Design review: a minibinder against a TetR/AcrR family regulator

The starting design is a 78-residue minibinder that lays two helices and their connecting loop against a mostly helical surface of a TetR/AcrR family transcriptional regulator from Bacteroidaceae. Every structure and binding outcome here is computed rather than measured.

Target sequence: MENNILEEKIIAVAKEVFIEKGFDGTSMSDIAARVGINRPTLHYYYRTKERMFQAVFLSIIQSFIPKIQDVFIDDNKSFPEKITVVVDTYLDVAKKNPCLPLFVVREINRNVKDFIKVVKPIYMDKFLNQIAAHLLSAMEKGEIKQIPLRIVFNTFYGLLSFPFLSKDLSFLESDKEFNALIDEWKPYMVDQMIHLLCK

Starting binder: DDDDDDDDDDDEEEEELYRELQEASQEMDQQFEILRRNKEEGNFFSDGGLSEEVQRAFRQLFRNFFRFNDILFELLTS

In silico complex, binder last:
């Protein structure tokens, strides 16, 4: 019980430090100091900065997956409404955690098996099985276009993630300007996904 | 052991996907590095457009990005 509470606090504080300083600018000593524990105590929970960030990554993904699942299975929402909420949720998460998309690439580059082993159970629990079944059912019923699921997910991820993956290449002066551009782009991203999926 | 031939074939296919995903990731990282360096050095633009090196880097980046996404989805859903 005490270890779970401290571990949750470590993750929450680590998330704040990663947002403030980025992955590269964060040290395990920074995190330990902010939590109010010594470095050996932090090391007992997470041996490396990479392991710490994996825990932060999983915490973020686990906190938002149920919201997307709940919207997608809600038969009272149209598919344009479902797409809008999914895009809003993804962009909000990515704006609040801008290092996440690049971290995925970096972690796969470092150790692909380790990353997939950590992430795959989360994706396979309820998220992909329920979303995929719902999309396939809607396609079979003619409620949305017949499109391979791989294309739907890859188009969604590509459209929404690439601006964040390439953020450091932008000539914008601040995170505020970048986020304003994302907010301006959002309705067009939604329209593109509606055009892809809806008749 | 009972994990011999039929598991070996599946493991080889999955190992190839892991290798391909890692290769796509490494190539993307290389292209991002090229783009970042050209931006920092003032070499992003040339003669009214993107420099030739930057253009090549973007083309490779997009190819590898779609490869990466496709392989990643396959691994996560298999």
């Amino acid at each position: 019980m005490e270890n779970n509470i401290l571990e949750e606090k470590i993750i929450a504080v680590a998330k704040e430090v990663f947002i403030e300083k980025g992955f590269d600018g964060t040290s395990m000593s920074d995190i330990a100091a902010r939590v109010g524990i010594n470095r050996p105590t932090l090391h007992y929970y997470y041996r490396t900065k990479e392991r710490m960030f994996q825990a932060v990554f999983l915490s973020i993904i686990q906190s938002f997956i149920p919201k997307i699942q709940d919207v997608f299975i809600d038969d009272n929402k149209s598919f344009p409404e479902k797409i809008t909420v999914v895009v809003d949720t993804y962009l909000d998460v990515a704006k609040k955690n801008p290092c996440l998309p690049l971290f995925v690439v970096r972690e796969i580059n470092r150790n692909v098996k380790d990353f997939i082993k950590v992430v795959k159970p989360i994706y396979m629990d309820k998220f992909l099985n329920q979303i995929a079944a719902h999309l396939l059912s809607a396609m079979e019923k003619g409620e949305i276009k017949q499109i391979p699921l791989r294309i739907v997910f890859n188009t969604f991820y590509g459209l929404l993630s690439f601006p964040f993956l390439s953020k450091d290449l932008s000539f914008l002066e601040s995170d505020k300007e970048f986020n304003a551009l994302i907010d301006e782009w959002k309705p067009y991203m939604v329209d593109q996904m509606i055009h892809l999926l809806c008749k | 052991d009972d994990d011999d031939d039929d598991d070996d074939d599946d493991d080889e296919e999955e190992e190839e996907l892991y290798r391909e995903l890692q290769e796509a990731s490494q190539e993307m990282d290389q292209q991002f590095e090229i783009l970042r360096r050209n931006k920092e050095e003032g070499n992003f633009f040339s003669d009214g457009g993107l420099s030739e090196e930057v253009q090549r880097a973007f083309r490779q980046l997009f190819r590898n990005f779609f490869r990466f996404n496709d392989i990643l989805f396959e691994l996560l859903t298999s």

The binder's first helix runs from target Lys113 and Val112, past Ile108 and Asn109, to Leu169. Its loop rests on target Phe171. The second helix, rich in phenylalanine, returns across target Phe162, Tyr157 and Arg150 and ends beside Lys120. Each mutant carries one or more swaps in the binder and is compared with the reference, the best design up to that point.

1. The p.Leu21Met, p.Phe68Leu and p.Asp70Thr mutant is expected to bind about on par with the reference. Met21 keeps leucine's contacts with target Ile108 and Val112, while the smaller Leu68 holds Ile108 but loses Val105. Thr70 retains the hydrogen bond to target Asn154 and gives up the salt bridge to Arg150, which suggests that this charge pair is dispensable. The starting design remains the reference.

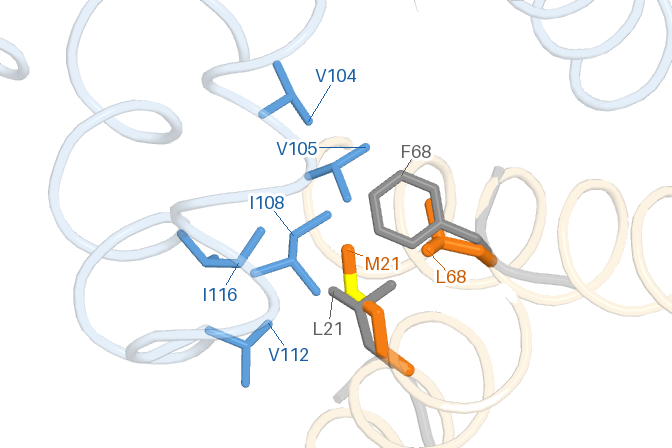
The p.Leu21Met and p.Phe68Leu swaps near target Val105, Ile108 and Val112, with old side chains gray, new ones orange and target residues blue. Dashes in these pictures mark polar contacts in a single prediction; the discussion ignores those that don't recur across predictions.

2. Introduced into the reference, p.Tyr18Asn, p.Leu72Phe and p.Leu76Tyr produce a predicted loss in binding. In the reference, Tyr18 lies against target Val112, Lys113 and Ile116, Leu72 grazes Ile108 and Ile116, and Leu76 meets Lys120 and Tyr123. The mutant cannot be placed reliably, so its contacts are unknown. Lost nonpolar surface at position 18 or crowding by the new rings could be responsible. None of the swaps is kept.

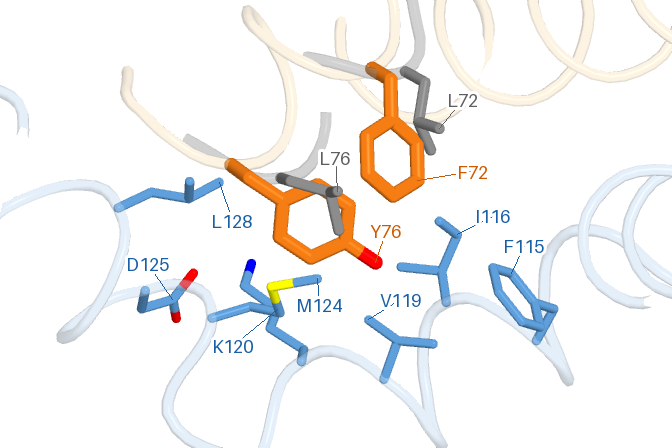
The p.Leu76Tyr and p.Leu72Phe swaps with target Ile116, Lys120 and Leu128.

3. For p.Ser25Asn with p.Phe45Met, the prediction is essentially no change from the reference. Like serine, Asn25 hydrogen-bonds to the backbone of target Val105, but it bonds to the side chain of Asn109 instead of its backbone. Binder Gln22 trades packing on target Val112 for a bond to the Ile108 backbone, and Met45 lets go of target Phe171. These changes may be minor or may cancel, and the reference stands.

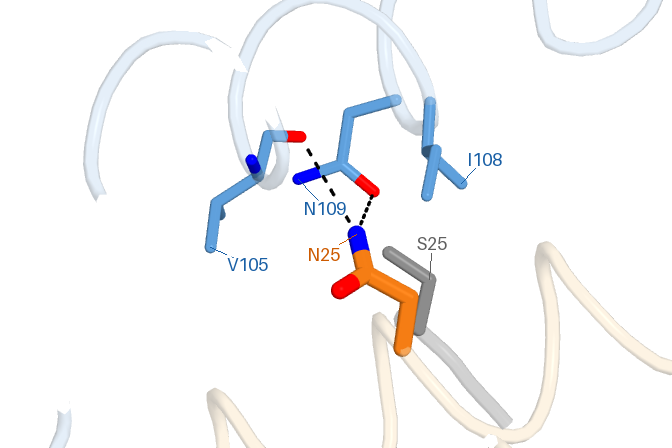
The p.Ser25Asn swap beside target Val105, Ile108 and Asn109.

4. Predicted binding after p.Leu35Pro, p.Asp70Glu and p.Leu76Phe is far weaker. The original residues engage target Leu169, the Arg150 and Asn154 pair, and the Lys120 region respectively, but no dependable arrangement emerges for the mutant. Proline lacks the backbone hydrogen that a helix needs, making Pro35 a plausible culprit, although its effect is not isolated. All three are dropped.

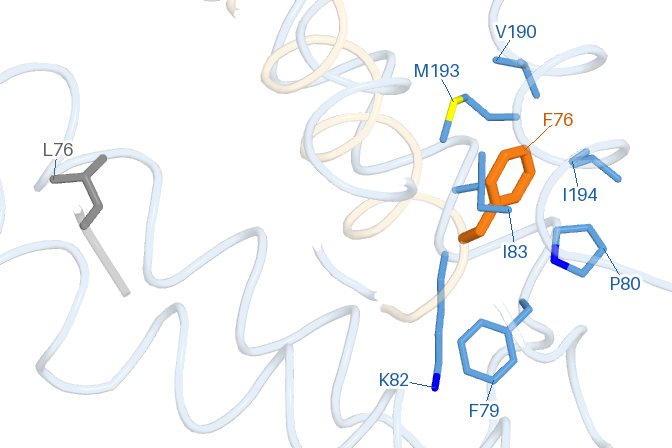
The p.Leu76Phe swap, with the mutant laid onto the reference pose, and target Phe79, Ile83 and Met193.

5. The p.Ser25Ala mutant is expected to bind more strongly than the reference. Serine's hydrogen bonds to the backbone of target Val105 and Asn109 disappear, and alanine nestles against Val105, Ile108 and Asn109. Elsewhere, binder Phe32 gains target Leu102 and binder Thr77 gains target Leu128. A small, helix-favoring side chain probably suits this close approach better than a hydroxyl that must shed water. This mutant becomes the reference.

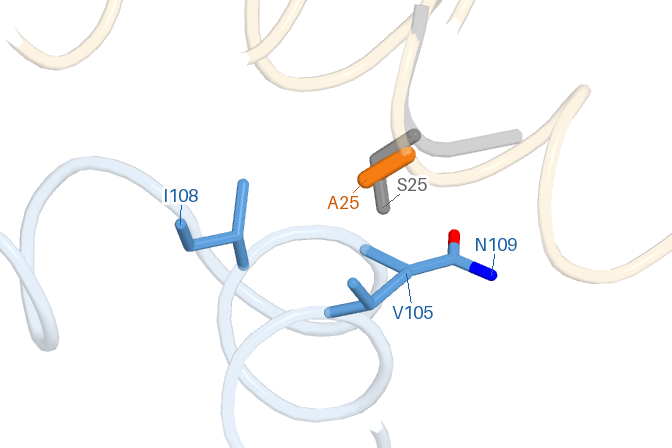
The p.Ser25Ala swap beside target Val105, Ile108 and Asn109.

6. Introduced together, p.Gln22Gly, p.Phe65Gln and p.Leu75Ile produce a loss in modelled binding. Gly22 forfeits the hydrogen bond to the target Asn109 backbone and the packing on Val112, and may also loosen its helix. Gln65 only skims target Gly158, Phe162 and Leu165, which the ring covers in the reference, and binder Leu61 loses Phe162. New contacts of Ile75 with target Ile116 and binder Phe66 with target Asn154 apparently do not compensate. The reference is unchanged.

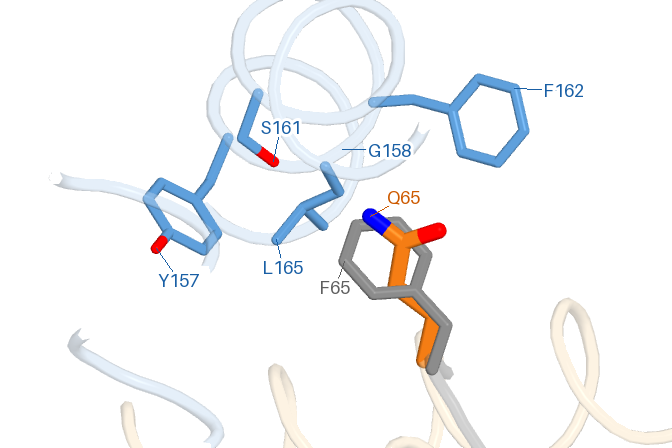
The p.Phe65Gln swap among target Gly158, Ser161, Phe162 and Leu165.

7. For p.Gln26Glu, p.Phe44Leu and p.Leu75Phe, the prediction is a large regression from the reference. Beforehand, Gln26 rests on target Asn109, Phe44 rests on target Phe171, and the Leu75 backbone bonds to target Lys120. The mutant has no trustworthy placement, so contacts cannot show whether the added charge, the lost loop ring or the extra bulk matters most. The set is discarded.

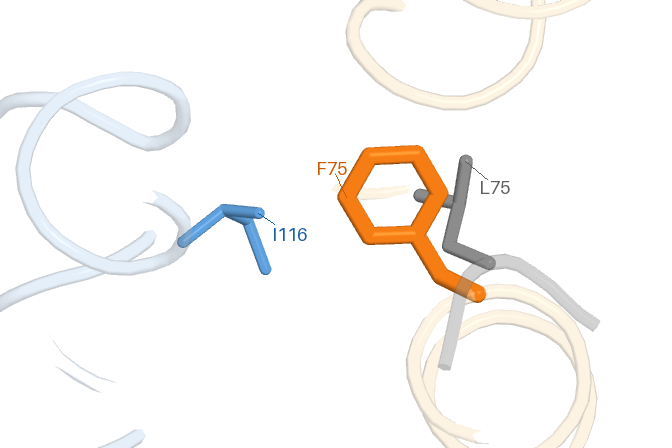
The p.Leu75Phe swap with target Ile116.

8. Computed binding after p.Leu21Phe, p.Lys39Val and p.Ser78Trp is far weaker. In the reference, Leu21 sits on target Ile108 and Val112, Lys39 bonds to the backbone of target Asp168 and Ser170, and Ser78 bonds to target Lys120. The mutant's position is uncertain. Valine has neither lysine's reach nor its amino group, and either new ring might be too bulky, so any swap could contribute. None carries forward.

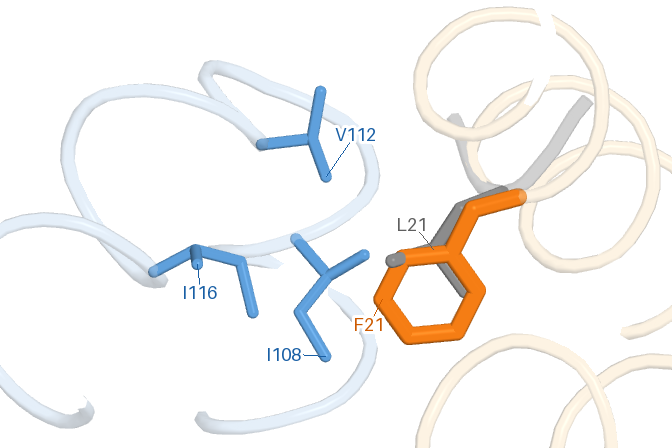
The p.Leu21Phe swap with target Ile108, Val112 and Ile116.

9. The p.Leu35Met, p.Phe65Met and p.Asn69Gln mutant is predicted to bind about as well as the reference. Met35 preserves the contact with target Leu169, whereas Met65 keeps Phe162 but loses Gly158 and Leu165. The longer Gln69 settles onto target Asn154 and Tyr157. Binder Phe68 also gains Tyr157, while binder Phe73 slips off target Leu149 and Arg150. Gains and losses seem to balance, and the reference stays.

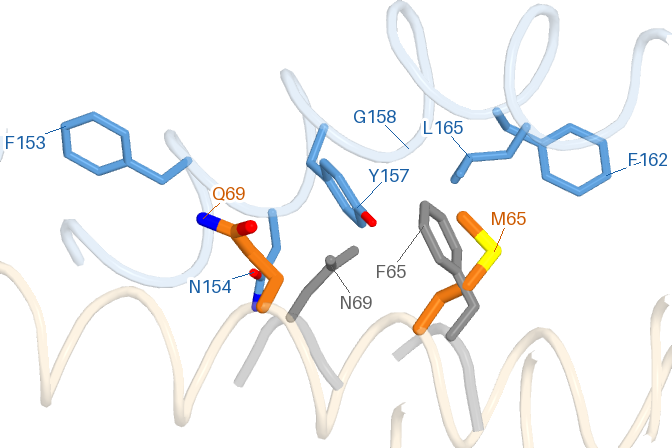
The p.Phe65Met and p.Asn69Gln swaps near target Asn154, Tyr157 and Phe162.

10. Introduced into the reference, p.Asp1Ser, p.Tyr18Leu and p.Glu74Met produce a predicted gain in binding. Leu18 covers target Val112, Lys113 and Ile116 just as tyrosine does, so this patch appears not to need a ring. Position 1 has no lasting contact before or after, and Met74 loses glutamate's faint touch on target Arg150. The contacts do not explain the gain. All three swaps enter the reference.

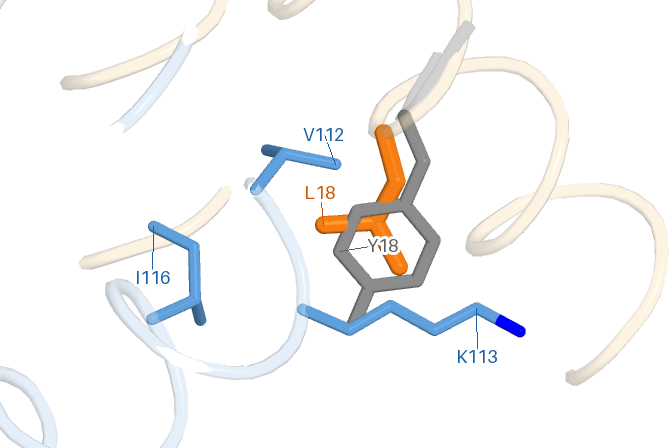
The p.Tyr18Leu swap beside target Val112, Lys113 and Ile116.

11. For p.Phe32Leu with p.Phe65Gln, the prediction is an improvement on the reference. Leu32 only brushes target Leu102, Leu165 and Leu169, where phenylalanine packs. Gln65 stays on target Phe162 and hydrogen-bonds to Ser161 and the Gly158 backbone, while binder Asp29 gains a salt bridge to target Arg106. Gln65 lacks those bonds in mutant 6, so its value probably depends on the surrounding residues. Both swaps are kept.

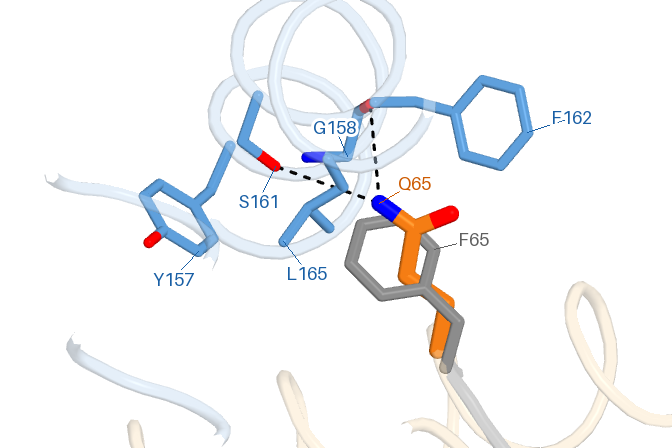
The p.Phe65Gln swap with target Tyr157, Gly158, Ser161 and Phe162.

12. Modelled binding after p.Leu21Asn is far weaker. Leu21 lies on target Ile108 and Val112, and with asparagine there the binder finds no convincing position. Because the swap is alone, the loss belongs to it. A polar amide is presumably a poor partner for these hydrocarbon side chains, which fits the tolerance of nonpolar methionine in mutant 1. Leucine stays.

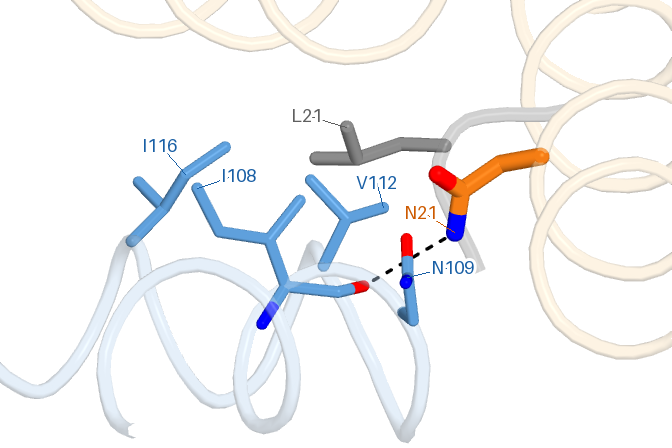
The p.Leu21Asn swap with target Ile108, Asn109, Val112 and Ile116.

13. The p.Gln26Arg, p.Leu61Phe and p.Asn69Ala mutant is expected to bind more strongly than the reference. Arg26 keeps the contact with target Asn109. Phe61 extends leucine's coverage from target Phe162 to Leu165 as well, and Ala69 adds target Asn154 to Tyr157. Binder Phe58 gains Phe162 as binder Gln65 shifts from it to Tyr157. A larger side chain at 61 and a smaller one at 69 may seat the second helix better. All three carry forward.

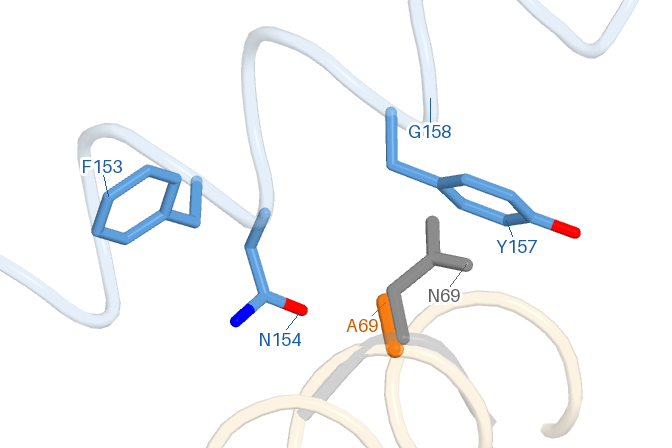
The p.Asn69Ala swap beside target Phe153, Asn154, Tyr157 and Gly158.

14. Added to the reference, p.Asp10Pro, p.Asp29Leu and p.Arg36Leu produce a gain in computed binding. Leu29 gives up the salt bridge to target Arg106 but lies across Val105, Arg106 and Asn109. Leu36 rests on target Asp168 and Leu169, where arginine hardly reaches Leu169. Position 10, in a loop, has no stable contact either way. Binder Ala25 loses target Val105 and binder Arg26 eases off Asn109, but the new nonpolar packing plausibly outweighs this. The mutant becomes the reference.

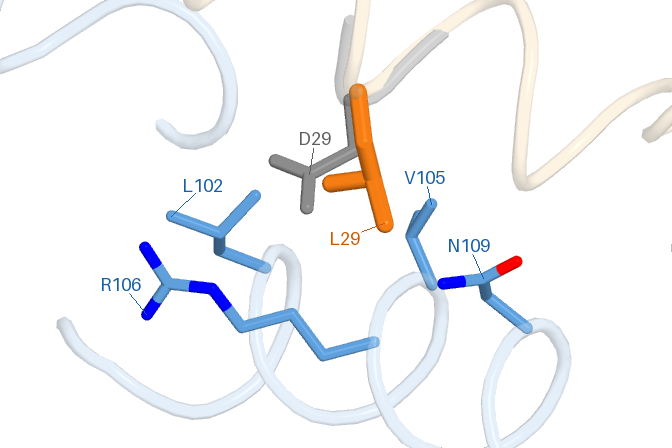
The p.Asp29Leu swap among target Leu102, Val105, Arg106 and Asn109.

15. For p.Arg26Leu, p.Phe61His and p.Phe62Leu, the prediction is a large regression from the reference. Leu26 gains packing on target Asn109 and Leu62 keeps Phe162, but His61 leaves target Phe162 and Leu165 and merely grazes Ser166. Binder Phe66 and Ala69 also lose target Asn154, although binder Leu32 and Gln65 gain contacts. A polar ring over a hydrophobic patch is the likeliest cause, though it is not tested alone. The reference holds.

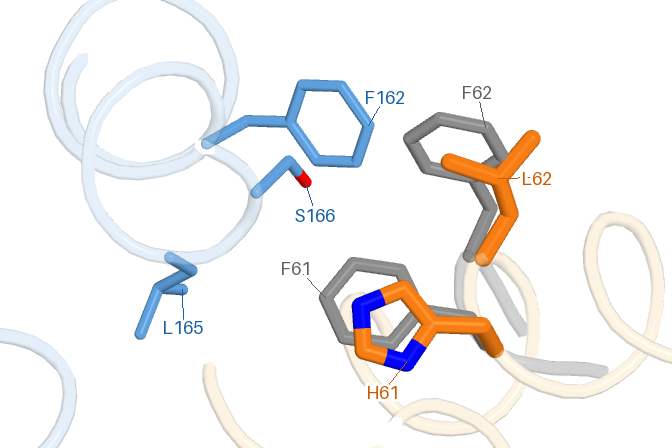
The p.Phe61His and p.Phe62Leu swaps near target Phe162, Leu165 and Ser166.

16. Predicted binding after p.Gln22Leu, p.Leu29His and p.Lys39Arg is far weaker. Leu22 still lies on target Asn109 and Val112 but cannot bond to the Asn109 backbone. Arg39 likewise stays on target Leu169 and Phe171 while losing lysine's bonds to the Asp168 and Ser170 backbone. His29 leaves target Val105 and scarcely meets Arg106 and Asn109. Both the lost hydrogen bonds and the lost packing may matter, and no swap is retained.

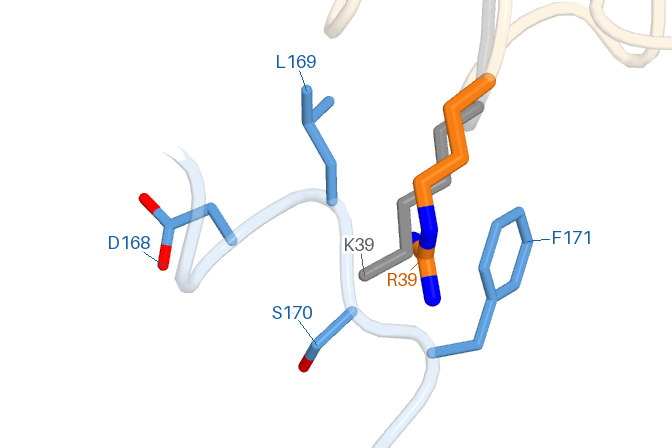
The p.Lys39Arg swap beside target Asp168, Leu169, Ser170 and Phe171.

17. The p.Gln22Arg, p.Leu35Phe and p.Phe68Val mutant is expected to bind more weakly than the reference. Arg22 reproduces glutamine's contacts, and Phe35 remains on target Leu169. The short Val68 keeps target Tyr157 but loses Val105 and Ile108. Binder Arg26 regains target Asn109, and binder Gln65 bonds again to target Gly158 and Ser161. Lost reach at 68 is a reasonable explanation, since the leucine tolerated in mutant 1 still meets Ile108. These swaps are dropped.

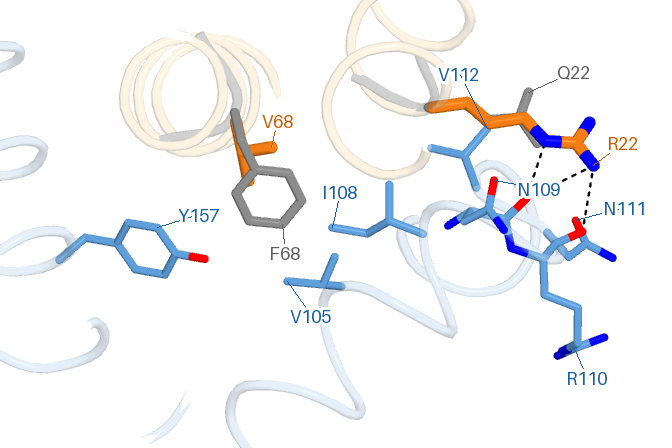
The p.Gln22Arg and p.Phe68Val swaps with target Val105, Ile108, Asn109 and Tyr157.

The best design overall is mutant 14, which has a confidently modelled interface and is predicted to bind far better than the start. It carries p.Asp1Ser, p.Asp10Pro, p.Tyr18Leu, p.Ser25Ala, p.Gln26Arg, p.Asp29Leu, p.Phe32Leu, p.Arg36Leu, p.Leu61Phe, p.Phe65Gln, p.Asn69Ala and p.Glu74Met.

Final binder: SDDDDDDDDPDEEEEELLRELQEAAREMLQQLEILLRNKEEGNFFSDGGLSEEVQRAFRQFFRNQFRFADILFMLLTS

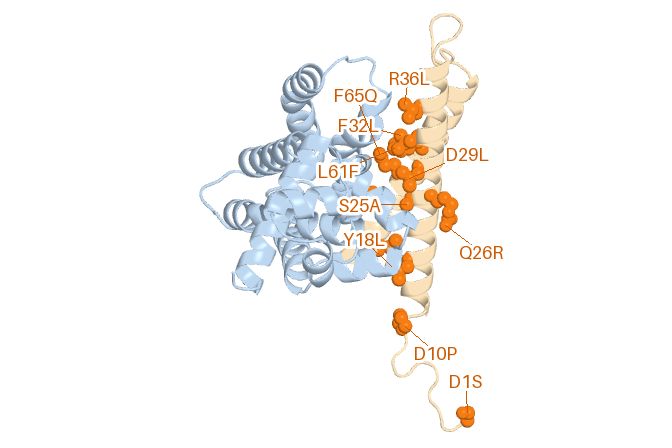
The final complex, with the target pale blue, the binder pale orange and side chains that differ from the start as orange spheres.

On the binder's first helix, the predictions favor a largely aliphatic face. The clearest evidence is for leucine at 21, against target Ile108 and Val112, and alanine at 25, against Ile108 and Asn109. Support from combined swaps is less certain, but points to leucines at 18, 29 and 36, covering target Val112, Val105 and Leu169 respectively. The favored designs also keep binder Gln22 and Lys39 hydrogen-bonded to the target backbone, and the loop phenylalanines on target Phe171.

On the second helix, they favor phenylalanine at 61 over target Phe162 and Leu165, a nonpolar residue at 68 long enough to reach target Ile108, and alanine at 69 against target Asn154 and Tyr157. Glutamine can serve at 65, depending on context, and the salt bridges to target Arg106 and Arg150 appear replaceable. Above all, the predictions argue against a small polar residue at 21. More tentatively, they disfavor proline or glycine within the first helix, histidine at 29 or 61, and swaps that remove the hydrogen bonds from 22 and 39 to the target backbone.